Interviewer: The target is bacterial methionine--tRNA ligase: MSEAGKTEPVVPHPPTPPAAPAQAAQATIEDFQRLAFRVGIITAAADHPNADRLLVLTVDIGEGQPRQVVAGIRGSYEAASLVGKHVVVVANLKPAMLRGVESQGMVLAASDGTSLVLVSPEKPVPAGRPVK

The starting nanobody, numbered sequentially along its chain, is: QVKLEESGGGSVQAGGSLRLSCAASGHISIYNEMGWFRQVPGKEREGVARIMTINGGTWYADSVRDRFTISQDNAKNTVYLQMNSLKLEDTAIYYCTLETLETSPSGGPYRVWGQGTQVTVSS

Designer: The structures and binding changes here are all computational predictions, not experimental observations.

Interviewer: Does mutating the binder's Gly57 to Tyr and Thr103 to Ile reduce predicted binding?

Designer: Yes, it reduces it sharply. In the parent, the starting nanobody, Gly57 in CDR2 hydrogen-bonds through its backbone to target Arg53, while Thr103 in CDR3 bonds to the backbone of target Met97, Arg99 and Gly100. The mutant has no reliable pose. Added bulk or the lost threonine hydroxyl could be responsible.

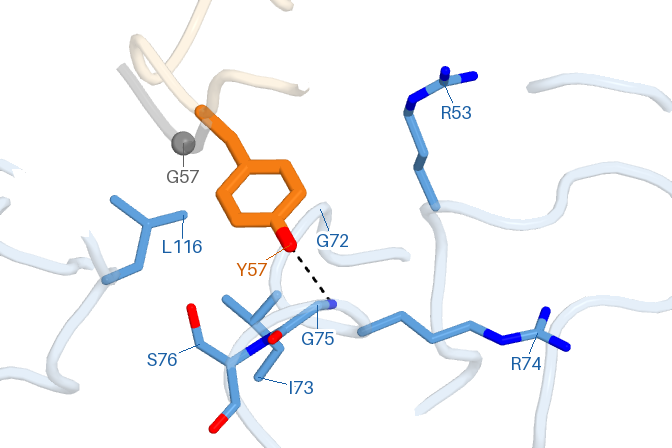
Gly57 to Tyr near target Arg53, Gly72 and Leu116, with the old side chain gray, the new one orange and the target blue. These views use one predicted model apiece and draw its polar contacts as dashes; the discussion ignores those that don't recur across predictions.

Interviewer: Does the binder's Glu33 to Asp tend to improve or spoil predicted binding?

Designer: It tends to spoil it, badly. Glu33, in CDR1, packs against target Arg53 and forms a salt bridge with it. Aspartate keeps the charge but is one carbon shorter, and the model cannot place this design convincingly, so reach probably matters.

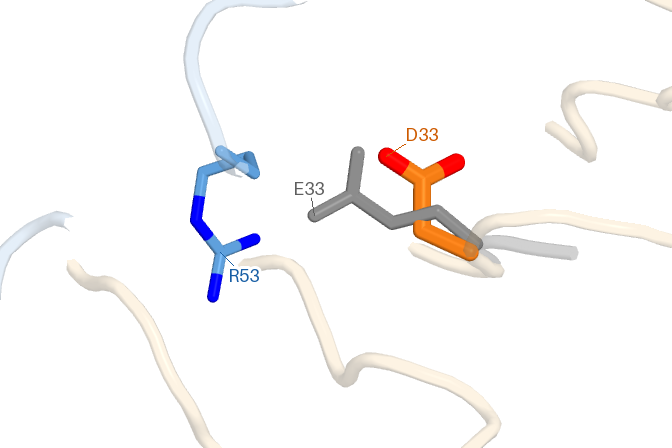
Glu33 to Asp, overlaid on the parent's pose, with target Arg53.

Interviewer: What is the expected affinity change for Gly57 to Val with Glu99 to Tyr in the binder?

Designer: A large decrease, with no dependable pose. The binder's Glu99, in CDR3, makes a salt bridge with target Arg99 that neutral tyrosine cannot replace. Valine may also crowd the Gly57 backbone bond to target Arg53. The two effects can't be separated.

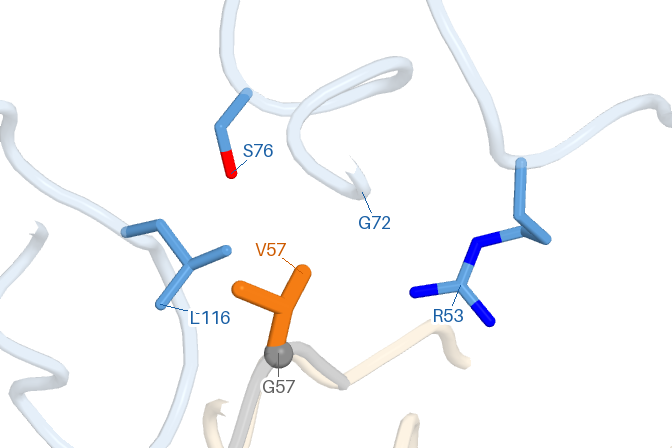
Gly57 to Val, overlaid on the parent's pose, near target Arg53, Gly72 and Leu116.

Interviewer: Will Thr100 to Asn let the binder engage the target more strongly in the model?

Designer: No, far less strongly on this parent, and the docking becomes uncertain. Thr100, in CDR3, only grazes target Arg99, so its contacts don't explain the loss.

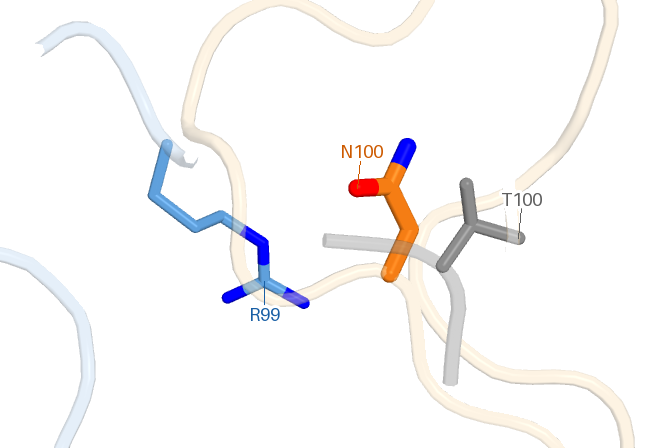
Thr100 to Asn, overlaid on the parent's pose, with target Arg99.

Interviewer: Would the binder's Thr103 to Ser help or hurt the predicted interaction?

Designer: Neither, really. Serine keeps the hydroxyl and the hydrogen bonds to the backbone of target Met97, Arg99 and Gly100. The pose shifts and serine also rests against Met97, so threonine's methyl group seems dispensable. The parent stays.

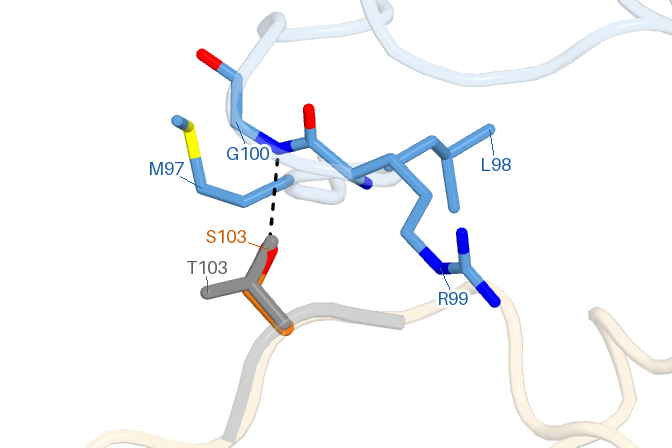
Thr103 to Ser with target Met97, Leu98, Arg99 and Gly100.

Interviewer: Do Glu99 to Gln and Leu101 to Asp in the binder weaken the modelled interaction?

Designer: Yes, they weaken it greatly, leaving no credible pose. Both CDR3 residues meet target Arg99: Glu99 through its salt bridge, Leu101 through packing and a backbone hydrogen bond. Glutamine removes the charge and aspartate the hydrophobic surface. Moving the acid along the loop apparently doesn't compensate.

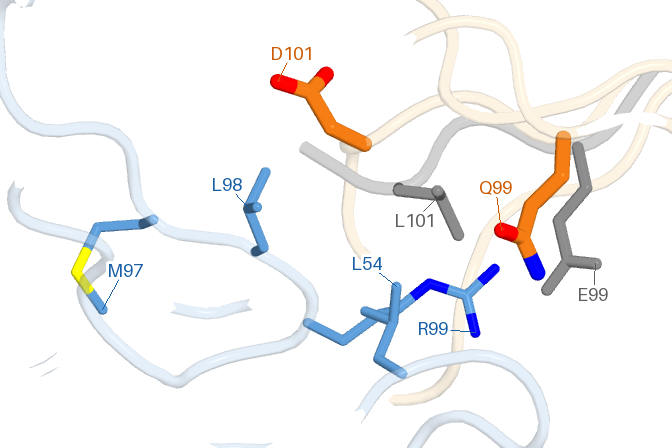
Glu99 to Gln and Leu101 to Asp, overlaid on the parent's pose, near target Met97, Leu98 and Arg99.

Interviewer: Does the binder's Thr100 to Ser reduce predicted binding?

Designer: Yes, severely, and the model settles on no clear arrangement. With just a glancing contact to target Arg99, threonine has little to lose directly. An effect on the shape of CDR3 is possible, but that is a guess.

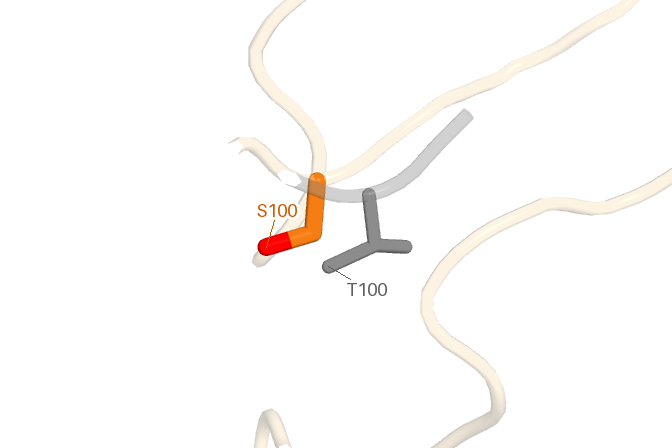
Thr100 to Ser, with no target residue close enough to be drawn.

Interviewer: Do Leu101 to Gln and Tyr110 to Arg in the binder tend to improve or spoil predicted binding?

Designer: They tend to spoil it considerably, and the pose is unresolved. Both original CDR3 side chains lie against target Arg99. Glutamine makes that surface more polar, and arginine brings a positive charge toward another. Either might be costly.

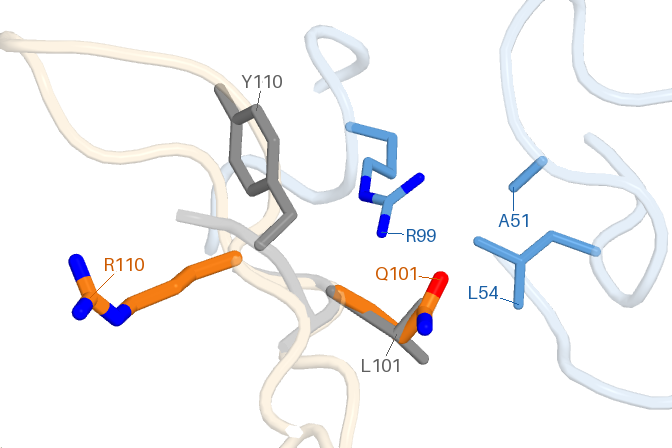
Leu101 to Gln and Tyr110 to Arg, overlaid on the parent's pose, near target Ala51, Leu54 and Arg99.

Interviewer: What is the expected affinity change for the binder's Tyr31 to Gln?

Designer: A steep decrease, with no trustworthy pose. Tyr31, in CDR1, covers Ala96 and Leu98 on a target strand. A flexible, polar glutamine probably suits that hydrophobic patch much less than a broad ring does.

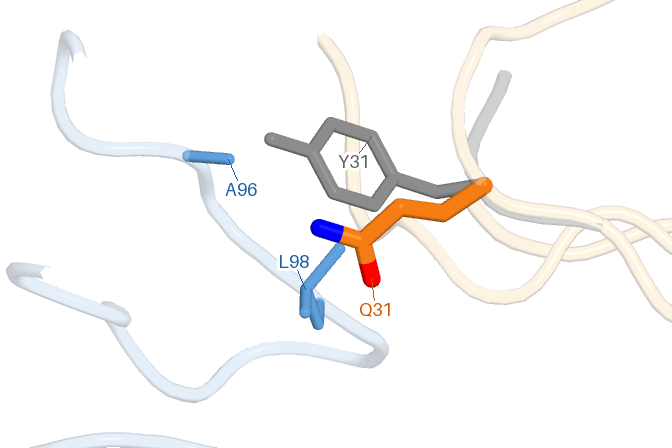
Tyr31 to Gln, overlaid on the parent's pose, with target Ala96 and Leu98.

Interviewer: Will Met52 to Leu and Ile54 to Phe let the binder engage the target more strongly in the model?

Designer: Yes, more strongly, and the pose shifts. In CDR2, Leu52 keeps methionine's packing against target Arg53 and Gly72 but gives up target Leu54. Phe54 keeps isoleucine's contact with target Met106 and also reaches Gly72. These hydrophobic side chains may fit the surface better, though neither can be credited alone. This design becomes the parent.

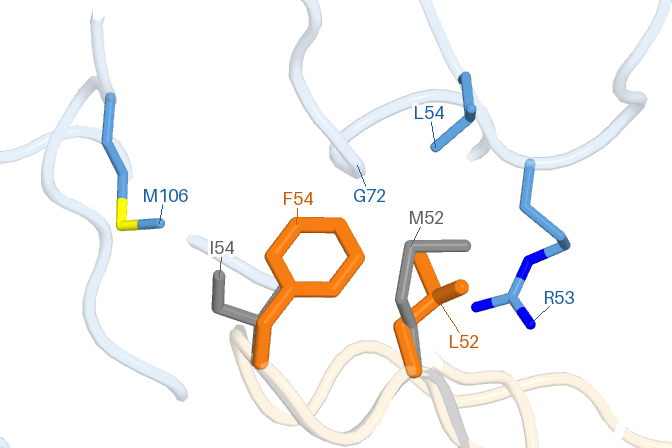
Met52 to Leu and Ile54 to Phe, with the old binder overlaid on the new pose, near target Arg53, Leu54, Gly72 and Met106.

Interviewer: Would the binder's Thr103 to Glu help or hurt the predicted interaction?

Designer: It would help. In this parent, Thr103 only pairs backbone to backbone with target Met97. Glutamate keeps that bond, packs against Met97 and hydrogen-bonds to the backbone of target Gly100, perhaps thanks to its length. The pose shifts again, and binder Glu102 gains contact with target Ala96. This is the new parent.

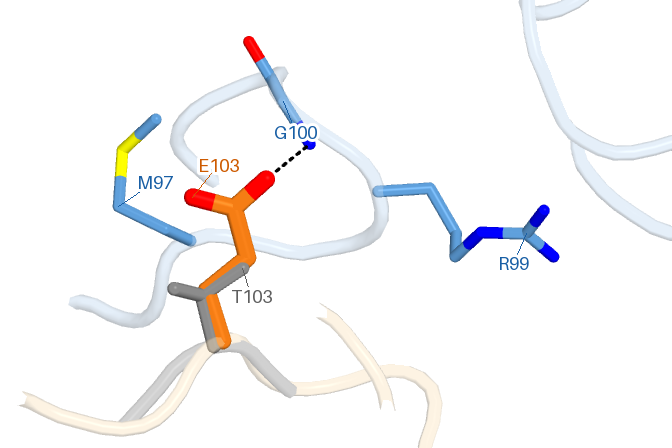
Thr103 to Glu with target Met97, Arg99 and Gly100.

Interviewer: On this parent, does the binder's Glu33 to Asp weaken the modelled interaction?

Designer: Yes, it weakens it drastically, again without a reliable pose. Glu33 still forms its salt bridge with target Arg53 in the parent, and the gains elsewhere don't seem to make up for a shorter acid.

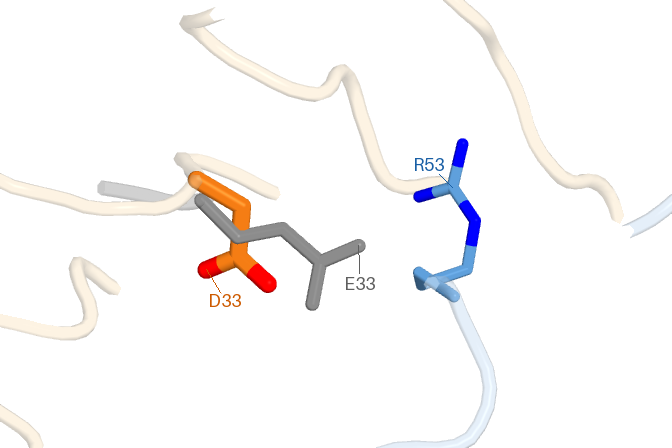
Glu33 to Asp, overlaid on the parent's pose, beside target Arg53.

Interviewer: Do Arg50 to Gln and Glu102 to Met in the binder reduce predicted binding?

Designer: Yes, substantially. Arg50, in CDR2, forms a salt bridge with target Asp52 and packs against target Arg53 despite their like charges. Glutamine loses the bridge and only brushes Arg53. Glu102 packs against target Ala96 and Leu98, whereas methionine just skims Met97 and Leu98. Binder Gly57 also loses its bond to target Arg53. New packing by binder Leu52 and Phe54 on target Leu54, and binder Asn55 on target Gly72, apparently cannot offset all that.

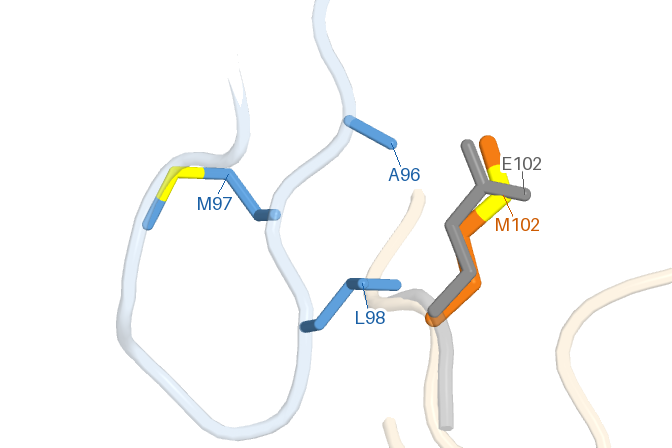
Glu102 to Met with target Ala96, Met97 and Leu98.

Interviewer: Does the binder's Leu52 to Glu tend to improve or spoil predicted binding?

Designer: It tends to spoil it heavily, and no convincing complex emerges. An acid near target Arg53 might look attractive, but leucine packs against that residue and target Gly72. The spot probably needs hydrophobic contact, and burying a charge is costly.

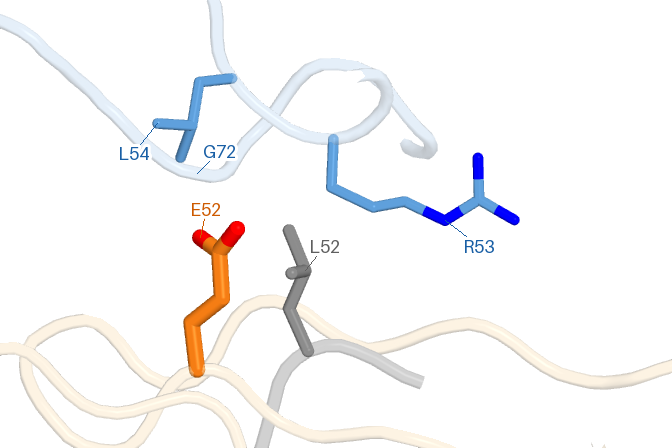
Leu52 to Glu with target Arg53, Leu54 and Gly72.

Interviewer: What is the expected affinity change for Tyr31 to Val with Arg50 to Tyr in the binder?

Designer: A large decrease, with the pose in doubt. In this parent, Tyr31 spans target Ala96, Leu98 and Met106, and valine may be too small to cover them. Tyrosine at binder position 50 cannot keep the salt bridge to target Asp52. Either loss could matter.

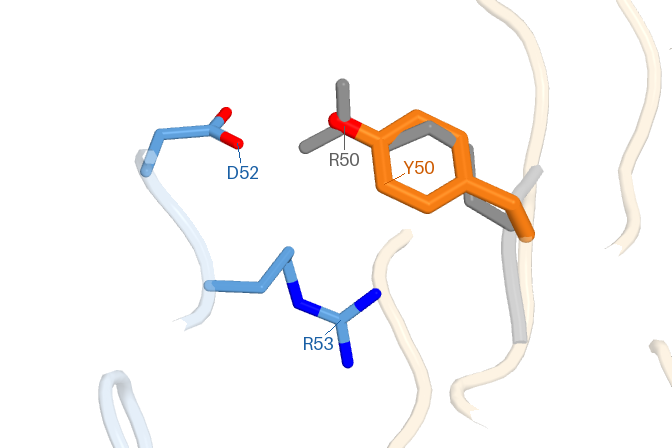
Arg50 to Tyr, overlaid on the parent's pose, with target Asp52 and Arg53.

Interviewer: Will Glu33 to Pro let the binder engage the target more strongly in the model?

Designer: No, much less strongly, and its placement is unclear. Proline has no charge for the salt bridge with target Arg53 and may distort the backbone. Together with aspartate, it suggests that both charge and length count.

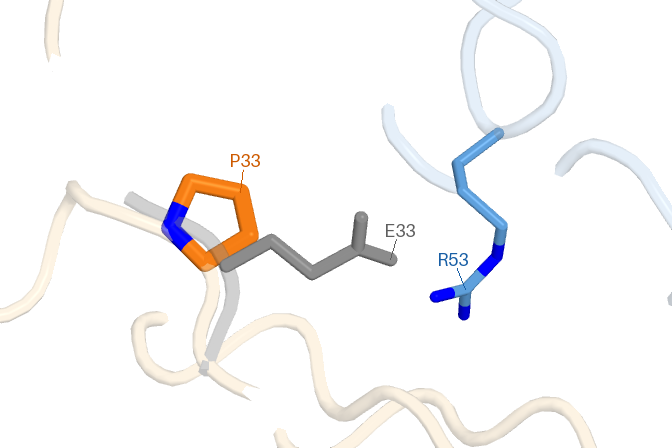
Glu33 to Pro, overlaid on the parent's pose, with target Arg53.

Interviewer: Would the binder's Leu52 to Glu with Thr58 to Ser help or hurt the predicted interaction?

Designer: Hurt, a great deal, with no firm pose. Glutamate again replaces the leucine lying against target Arg53 and Gly72, which was damaging by itself. Thr58, in CDR2, bonds to target Arg53 through its backbone. Serine could in principle do the same, but its own effect is hidden.

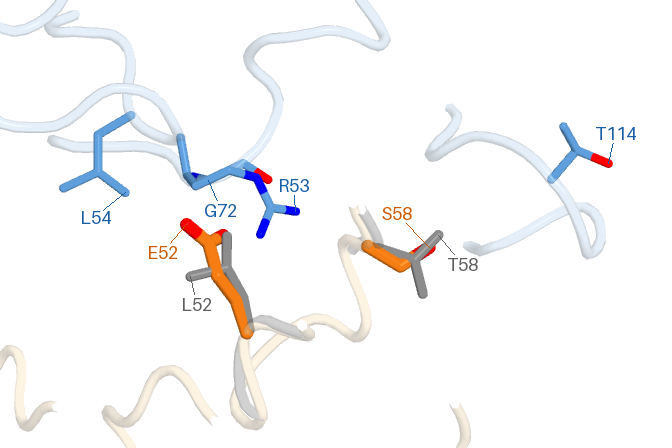
Leu52 to Glu and Thr58 to Ser, overlaid on the parent's pose, near target Arg53, Gly72 and Thr114.

Interviewer: On this parent, does the binder's Thr100 to Asn weaken the modelled interaction?

Designer: No, the interaction tightens, and the mutation is kept. Neither residue touches the target consistently, and binder Glu102 loses its packing on target Ala96, so the contacts don't explain the gain. The same mutation was very harmful in the starting nanobody, so its effect seems to depend on the other changes.

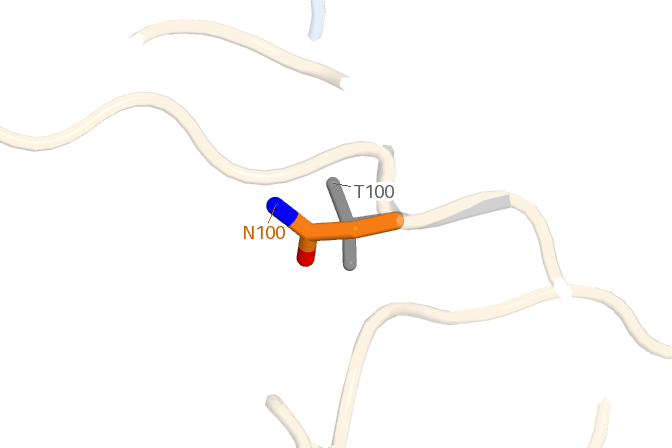
Thr100 to Asn, with the old binder overlaid on the new pose and no target residue close enough to be drawn.

Interviewer: Which design is best overall?

Designer: That last one, which carries Met52 to Leu, Ile54 to Phe, Thr100 to Asn and Thr103 to Glu. It is predicted to bind far better than the start, with a confidently modelled interface: QVKLEESGGGSVQAGGSLRLSCAASGHISIYNEMGWFRQVPGKEREGVARILTFNGGTWYADSVRDRFTISQDNAKNTVYLQMNSLKLEDTAIYYCTLENLEESPSGGPYRVWGQGTQVTVSS

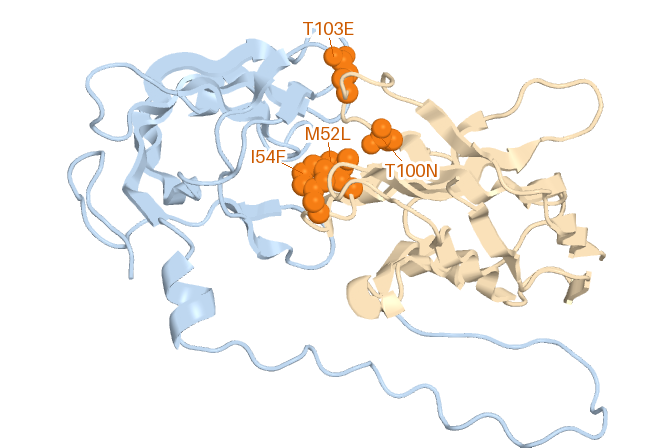
The final complex, with the target pale blue, the binder pale orange and the side chains that differ from the start as orange spheres.

Interviewer: What does this target want from a binder?

Designer: The predictions favor a binder built around two target arginines. Target Arg53 takes a salt bridge from binder Glu33, backbone hydrogen bonds from Gly57 and Thr58, and packing from Leu52 and Trp59. Target Arg99 takes a salt bridge from binder Glu99, a backbone bond from Leu101 and packing from Pro109. Binder Arg50 pairs with target Asp52, and binder Asn55 bonds to the backbone of target Gly72.

They also favor the binder's aromatic Tyr31 over target Ala96 and Leu98, and its Glu103 along target Met97 and Gly100. Binder Leu52 and Phe54 are favored as a pair, although Phe54 is not among the final design's main contacts.

In the binder, they argue against shortening or removing the acid at 33, putting an acid at 52, or replacing the ring at 31 with glutamine. Changes at 50, 57, 99, 101, 102 and 110 fared poorly too, but only in pairs, so that evidence is weaker. Position 100 has to be judged afresh on each parent.